The target is a bacterial DUF3368 domain-containing protein, or possibly one domain of it. The site spans helices and loops, where a hydrophobic, leucine-rich surface lies among arginines and aspartates.

Target sequence: MARVVVVSDATPLIALSSVGQLQLLEKLFGRVLVPLAVWQEVVLEGGPGAPGAREVAQASWLERTQAPALEPSLAKLGRGEAEAIALARTLPDALLLVDDAPARRRARALGVPLMGTLGVLRRAKVAGHLAFLRPVLEHLGEQGFRVHPDLIDGLLRDVGELTD

Starting binder, an 80-residue miniprotein: QEIDFKMKVRRTSKDDENPTYRIEITAELDSEEEAEKARDYLEDELDGNVKVEIEKLDNGKFRVRAEGEISVNVLPPGLA

Predicted starting complex, target first:
Amino acid sequence: MARVVVVSDATPLIALSSVGQLQLLEKLFGRVLVPLAVWQEVVLEGGPGAPGAREVAQASWLERTQAPALEPSLAKLGRGEAEAIALARTLPDALLLVDDAPARRRARALGVPLMGTLGVLRRAKVAGHLAFLRPVLEHLGEQGFRVHPDLIDGLLRDVGELTD
Amino acid sequence: QEIDFKMKVRRTSKDDENPTYRIEITAELDSEEEAEKARDYLEDELDGNVKVEIEKLDNGKFRVRAEGEISVNVLPPGLA
Repeated sequence: MARVVVVSDATPLIALSSVGQLQLLEKLFGRVLVPLAVWQEVVLEGGPGAPGAREVAQASWLERTQAPALEPSLAKLGRGEAEAIALARTLPDALLLVDDAPARRRARALGVPLMGTLGVLRRAKVAGHLAFLRPVLEHLGEQGFRVHPDLIDGLLRDVGELTD
Repeated sequence: QEIDFKMKVRRTSKDDENPTYRIEITAELDSEEEAEKARDYLEDELDGNVKVEIEKLDNGKFRVRAEGEISVNVLPPGLA
């Protein structure tokens, strides 16, 4: 089975780095493409100690990739989001990692398959790369990526960490 | 002002790879304007995958109720 080609926006990289789980992307997907604008946002623009900067810079399996010219339809998105969508559209079997609602809506309208940070974490748990999902979800909330408690419970029941 | 959403989440598909969830969200708000803002927020965050209704209650408050099915792959991290 051919692997999907994964392209990431900034937010999933930052969120996973903030809880020490960036390596889950490699374990699930192998190489992940990072548009140049996303790389600039995460690694270069935040200054020393910015969330995710060191982790992303050190991850050899993240591949900096130039996006094609941006369509006018992407003009209202942040540059990283626009490049991630544009790049994903050039690939026959792409999966876009993205969390922000405007970018998700645009990707869906353009037929680009997508997955958010919660989807990544669930898949990692099911695939056996993550022993417990609960502490990671709680840690995300502490880092500013809140997950509603009832959604946490629903995810935990789905993956078998919480019984009825 | 922070909205206290109550949420019910239940897996609805047999496919373990990319399941779908049934989501039901409710909140009670003091004014119709607040309820309309909450509706707009939920429709935006869930990409229109939910049907949202507003009901005026006997006590003068307004109940917002959203329900629908959504893929795990598009679940937002949280609702503010």

All structures and outcomes here are computed from models of the interface, not measured. Each mutant is made from and compared with the working design, the best one so far.

## Mutant 1

What happens with R11N in strand 1, E45A in helix 1 and V74D in the binder's C-terminal loop?

Result: Predicted affinity is far lower. Asn11 keeps a hydrogen bond where Arg11 had a salt bridge to target Asp158, and Ala45 loses a backbone hydrogen bond to target Arg104. Asp74 pairs with target Arg104 and Arg108 but gives up valine's contact with Leu114. The new charge pairs apparently cannot cover the losses, and the starting design stays.

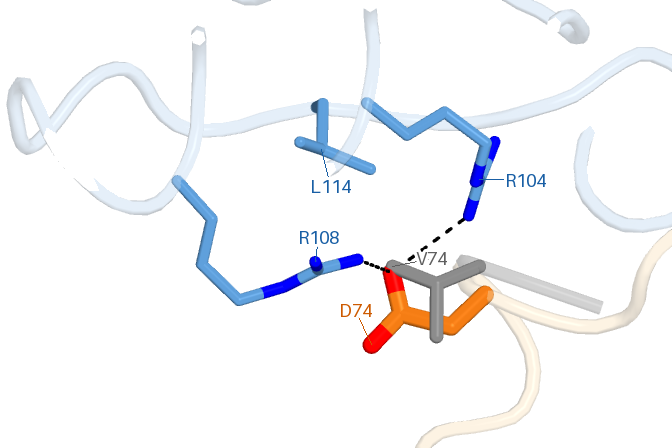
V74D beside target Arg104, Arg108 and Leu114, with the old side chain gray, the new one orange and target residues blue. Each close-up shows one of several predicted models, with close polar atoms joined by dashes; the text counts only contacts that most of the models share.

## Mutant 2

How do the loop mutations F5Y, D16I, V74E and P77L affect the design?

Result: They are expected to enhance affinity. Pro77 made a backbone hydrogen bond with target Val147, whereas Leu77 nestles against target Asp99, Thr117, Leu118 and Phe145, plausibly burying more nonpolar surface. Glu74 trades contact with target Leu114 for a salt bridge to Arg108, and binder Leu75 now reaches target Leu118 and Leu155. Tyr5 and Ile16 retain their predecessors' backbone hydrogen bonds. No mutation can be credited alone, and all four are carried forward.

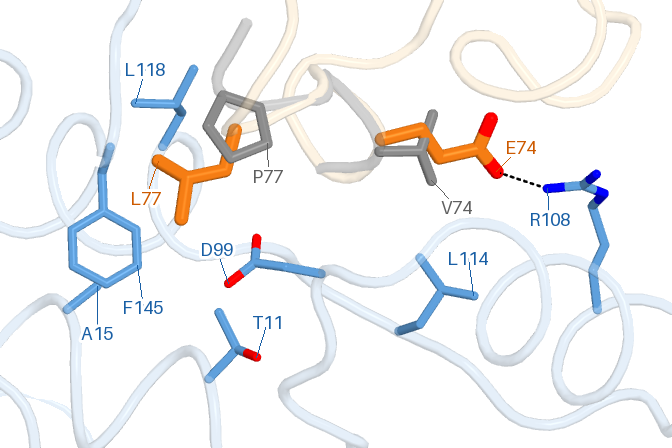
P77L and V74E with target residues including Asp99, Arg108, Leu118 and Phe145.

## Mutant 3

What follows from E17L in a loop, E45L in helix 1 and S71P in strand 4?

Result: Predicted affinity is about the same. Leu17 rests against target Arg123 and hydrogen bonds to it through the backbone, where Glu17 only grazed it. Position 45 still just brushes target Ala101, and position 71 stays off the interface. Binder Asp47 loses its salt bridge to target Arg105, perhaps offsetting the gain. None of these mutations is kept.

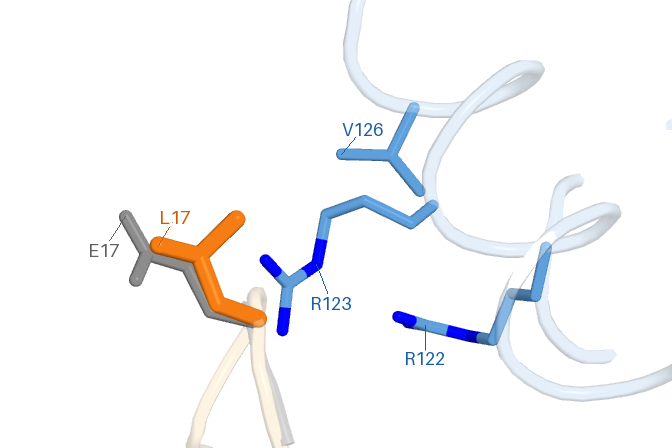
E17L near target Arg122, Arg123 and Val126.

## Mutant 4

Where does the binder rank with D47G, N59S and G78S, all in loops?

Result: It ranks better and becomes the working design. Asp47 had salt bridges with target Arg104, Arg105 and Arg108, all of which glycine gives up. In exchange, binder Tyr41 and Asp44 settle against target Ala101, and Asp44 also against Arg105. Removing the side chain may let helix 1 seat more closely. Ser59 has no lasting contact and Ser78 only skims target Arg146, so D47G is the likeliest cause, though it is not tested alone.

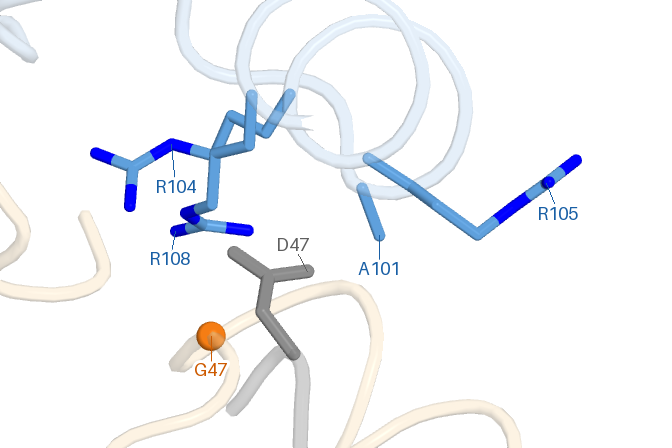
D47G with target Ala101, Arg104, Arg105 and Arg108.

## Mutant 5

Do E32R and E45L, both in helix 1, change the prediction?

Result: The ranking hardly moves. Leu45 keeps glutamate's contact with target Ala101 and its backbone hydrogen bonds to Arg104 and Arg108, adding some packing against Arg104. Main-chain bonds need no acidic side chain, which may explain the tolerance. Position 32 lies outside the interface. The working design is unchanged.

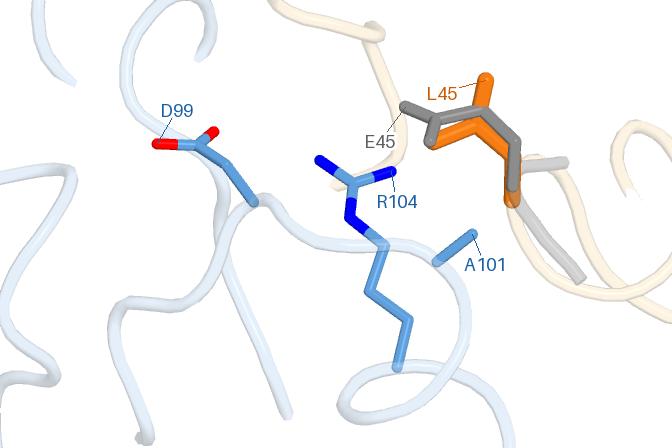
E45L beside target Asp99, Ala101 and Arg104.

## Mutant 6

What is the effect of the loop mutations E17L and E74N with E53V in strand 3?

Result: Affinity is expected to stay level. Asn74 replaces the salt bridge to target Arg108 with a hydrogen bond and keeps the backbone bond to Arg104, suggesting that a neutral polar partner can serve here. Leu17 makes only glancing contacts, and position 53 makes no steady ones. The mutant is set aside.

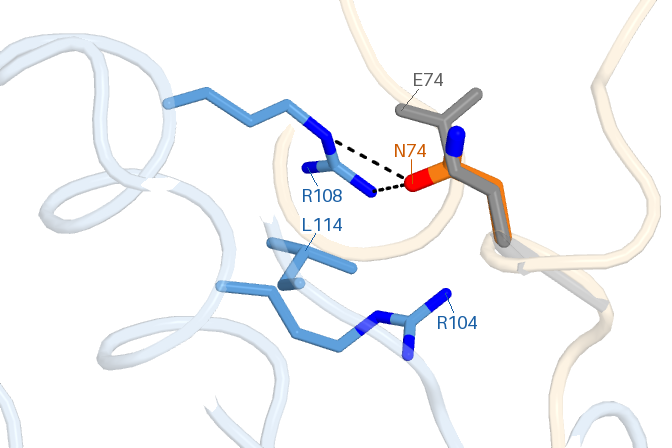
E74N with target Arg104, Arg108 and Leu114.

## Mutant 7

How does the design fare with R11H in strand 1 and G47L, E74R and L75Q in loops?

Result: It ranks far worse and is dropped. No reliable bound arrangement emerges, so only the old contacts offer clues. Arg11 paired with target Asp158, Glu74 paired with target Arg108, and Leu75 lay against target Leu118 and Leu155. A mostly neutral histidine, a reversed charge and a polar glutamine could each undermine those interactions, while Leu47 restores bulk just after helix 1.

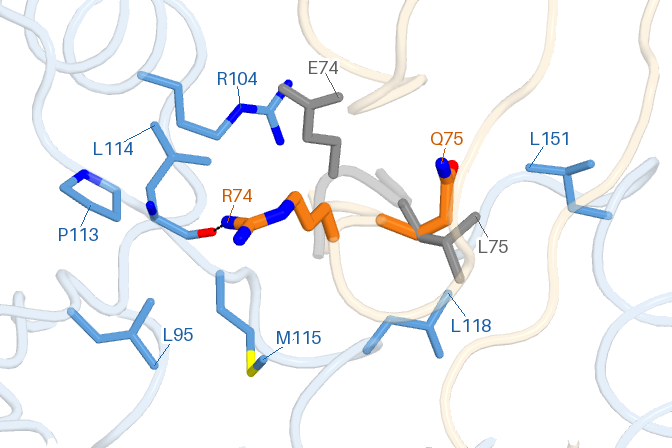
L75Q and E74R with target residues including Arg104, Leu114, Leu118 and Leu151.

## Mutant 8

What comes of R22H in strand 2 with E33K and E45L in helix 1?

Result: Predicted affinity is essentially unchanged. Positions 22 and 33 do not engage the target before or after. Leu45 again preserves the backbone bonds to target Arg104 and Arg108. As in mutant 5, binder Tyr21 gains contact with target Leu155 and binder Asn73 bonds to the backbone of target Leu114, without evident benefit. Nothing is carried forward.

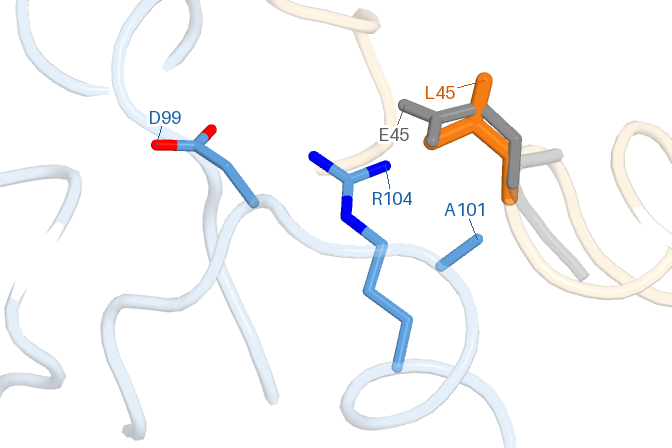
E45L near target Asp99, Ala101 and Arg104.

## Mutant 9

What do V9L in strand 1, D44E in helix 1, and L75Y and L77K in the C-terminal loop do together?

Result: They are expected to reduce affinity sharply. Lys77 finds a salt bridge with target Asp100 but abandons Thr117, Leu118 and Phe145, probably a poor exchange for hydrophobic burial. Glu44 keeps the salt bridge to target Arg105 without packing against it, and Leu9 loses touch with target Gly154. Tyr75 retains leucine's partners and adds target Leu151, yet neighboring binder Glu74 loses its salt bridge. The working design stands.

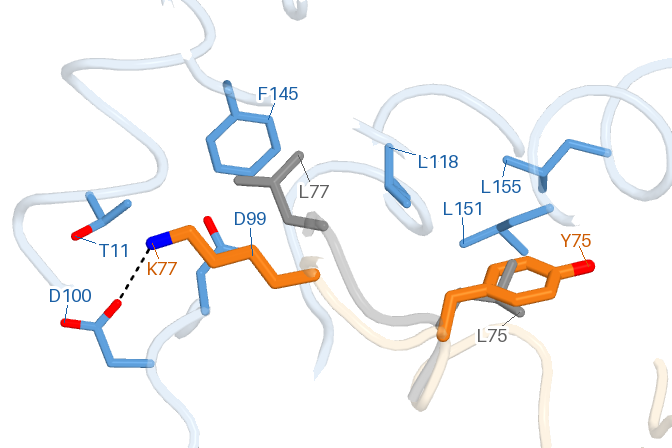
L77K and L75Y with target residues including Asp100, Leu118, Phe145 and Leu155.

## Mutant 10

How does M7R in strand 1 combine with the loop mutations E74N and L77V?

Result: The mutant ranks far worse and is discarded. Its placement on the target is uncertain. Met7 lay against target His148 and Leu151, where arginine would introduce a charge, and valine may be too short to fill Leu77's place by target Leu118 and Phe145. E74N was tolerated in mutant 6, so suspicion falls mainly on the other two.

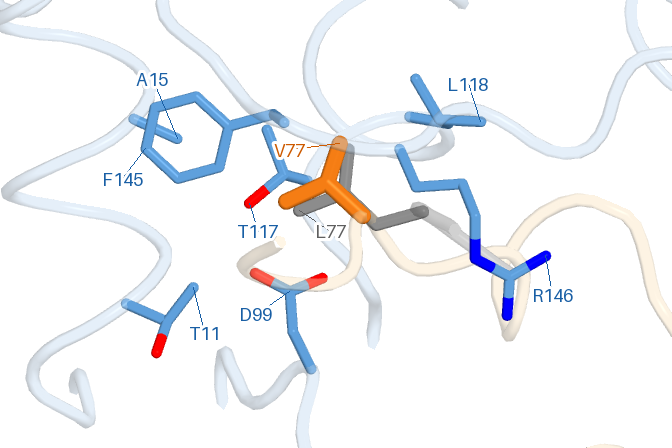
L77V with target residues including Asp99, Thr117, Leu118 and Phe145.

## Mutant 11

What is predicted for E45Q in helix 1 plus E17R, G47E and L79M in loops?

Result: Predicted affinity is lower. Glu47 forms salt bridges with target Arg104 and Arg108, and Met79 gains a backbone bond with target Arg146. However, Gln45 leaves the interface, binder Tyr41 and Asp44 lose their packing, and Arg17 brings a like charge near target Arg123. This mirrors mutant 4 and suggests that seating helix 1 matters more than charge pairing at position 47. The mutations are not kept.

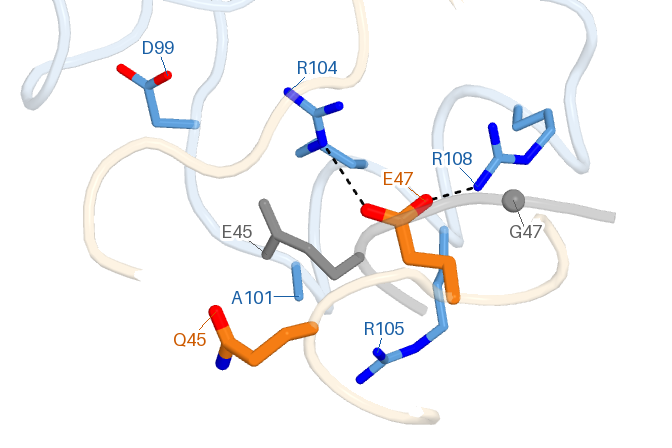
E45Q and G47E with target Asp99, Ala101, Arg104, Arg105 and Arg108.

## Mutant 12

What happens when E45L in helix 1 is paired with A80N at the C-terminus?

Result: Predicted affinity is higher, and both mutations join the working design. Leu45 holds glutamate's contacts, and the gains at binder Tyr21 and Asn73 recur. Asn80, like alanine before it, has no steady partner, but adjacent Leu79 now leans on target His148. Because earlier mutants containing E45L ranked level, a shift in the tail may be the difference, though the contacts do not settle this.

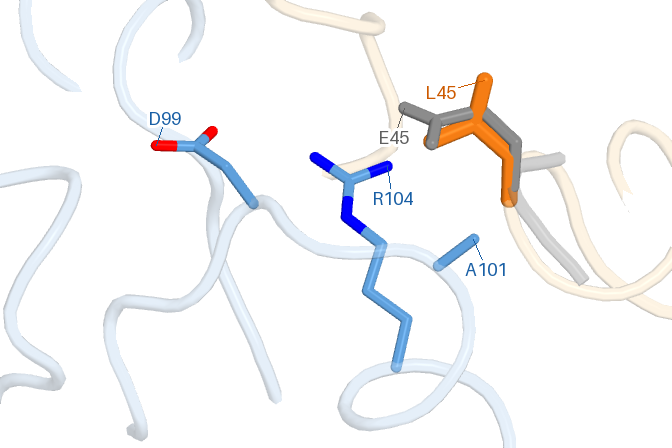
E45L alongside target Asp99, Ala101 and Arg104.

## Mutant 13

Where do P19Y in a loop and D44W and L45K in helix 1 leave the design?

Result: It ranks far worse. Trp44 touches target Pro102 but forfeits aspartate's salt bridge to Arg105 and its fit against Ala101. Lys45 loses the backbone bonds to target Arg104 and Arg108. Bulk and positive charge probably suit this arginine-rich helix poorly, and Tyr19's added contact with target Asp158 does not compensate. The working design is retained.

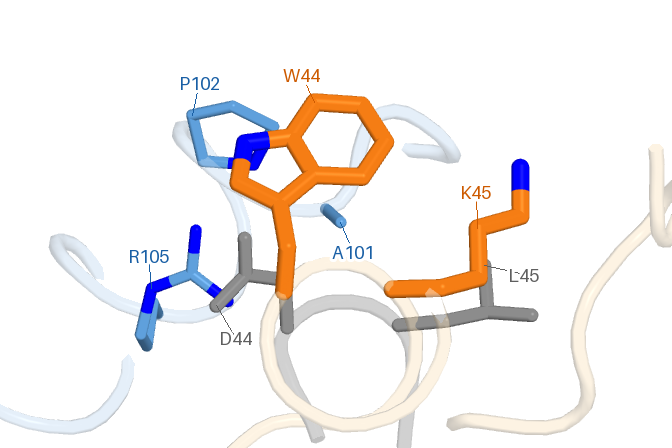
D44W and L45K near target Ala101, Pro102 and Arg105, with the old binder overlaid on the new pose.

## Mutant 14

How do the loop mutations P19E, G47Y, V72E and L75V play out?

Result: A large drop in affinity is predicted, with no trustworthy model of the complex. Pro19 and Val72 both lay against target Arg122, and glutamates may not reproduce that packing despite their complementary charge. Val75 shortens the reach toward target Leu118 and Leu155, while Tyr47 could unseat helix 1. The causes cannot be separated, and all four are dropped.

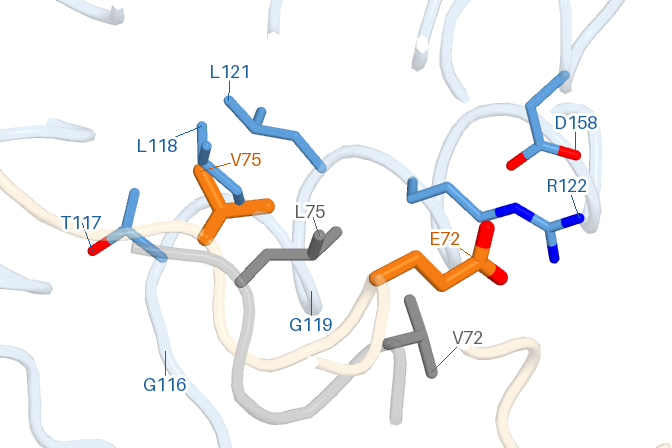
L75V and V72E, overlaid on the earlier design's pose, with target residues including Leu118, Arg122 and Asp158.

## Mutant 15

What about Y21H in strand 2, E43V in helix 1, and E74L and L77Q in the C-terminal loop?

Result: This mutant ranks far worse and is rejected. It cannot be placed with confidence, so any explanation is tentative. The mutations remove Tyr21, which met target Leu155 and hydrogen bonded to Asp158, and the acid that paired with target Arg108. Gln77 would also offer a polar amide to target Leu118 and Phe145. Glu43 had little contact to lose.

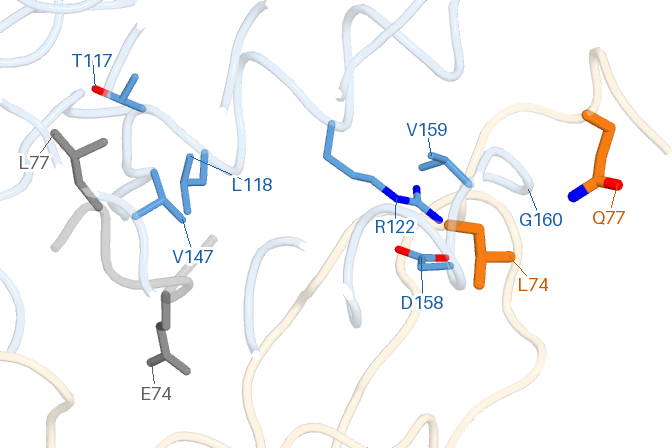
L77Q and E74L, overlaid on the earlier design's pose, with target residues including Thr117, Leu118, Arg122 and Val147.

## Mutant 16

What effect do D44E in helix 1 and V72A in the C-terminal loop have?

Result: They are expected to reduce affinity. Glu44 still lies against target Ala101 and Arg105 but loses the salt bridge, while the smaller Ala72 still meets target Arg122. Binder Asn73 and Leu75 lose hydrogen bonds to target Leu114 and Arg104, respectively. Together with mutant 9, this hints that aspartate's shorter length fits position 44, although V72A may share the blame. Neither is kept.

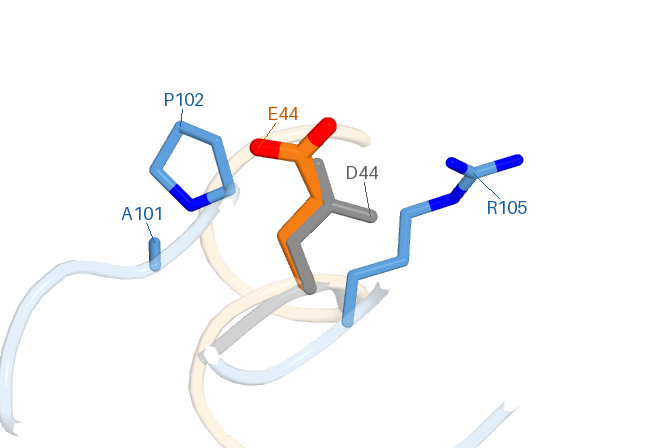
D44E beside target Ala101, Pro102 and Arg105.

## Mutant 17

How does the binder respond to M7Y in strand 1 with E17K and V72H in loops?

Result: Predicted affinity is much lower. The binder shifts, and none of the new residues holds a contact. Met7's packing against target His148 and Leu151 disappears, as does Val72's against target Arg122, and binder Tyr21 and Leu75 part from target Leu155. The rings may be too bulky for the original arrangement. The working design stays.

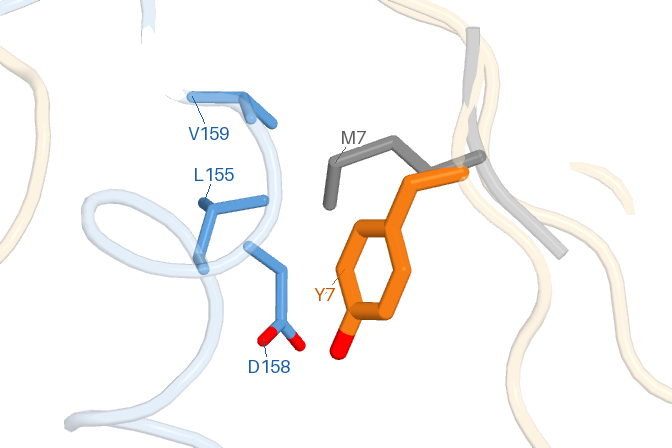
M7Y with target Leu155, Asp158 and Val159, the old binder overlaid on the new pose.

## What the predictions favor

The best design is mutant 12, which ranks far better than the start and has a confidently predicted interface. It carries F5Y, D16I, E45L, D47G, N59S, V74E, P77L, G78S and A80N.

Final sequence: QEIDYKMKVRRTSKDIENPTYRIEITAELDSEEEAEKARDYLEDLLGGNVKVEIEKLDSGKFRVRAEGEISVNELPLSLN

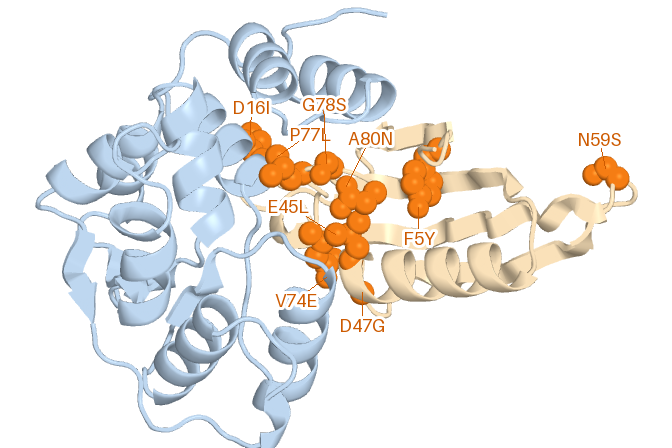
The final complex, with the target pale blue, the binder pale orange and side chains that differ from the start as orange spheres.

Since mutations came in groups, preferences at single positions are inferences. The predictions favor a C-terminal loop that lays binder Leu75 and Leu77 across target Leu118, Phe145 and Leu155, anchored by hydrogen bonds from Asn73 to the target backbone. Binder position 74 suits glutamate or asparagine facing target Arg108. Around this core, binder Met7 and Val9 cover target Leu151, binder Arg11 and Tyr21 engage target Asp158, and the compact Pro19 and Val72 lie against target Arg122.

At the target's arginine-rich helix, close seating appears to count for more than extra salt bridges. The favored binder residues there are Asp44, Gly47 and either leucine or glutamate at 45, whose hydrogen bonds come from the backbone. The predictions disfavor combinations that put polar or shorter side chains at 75 or 77, bulk at 7, 44, 47 or 72, or positive charge at 45 or 74, as well as those that give up Arg11's salt bridge.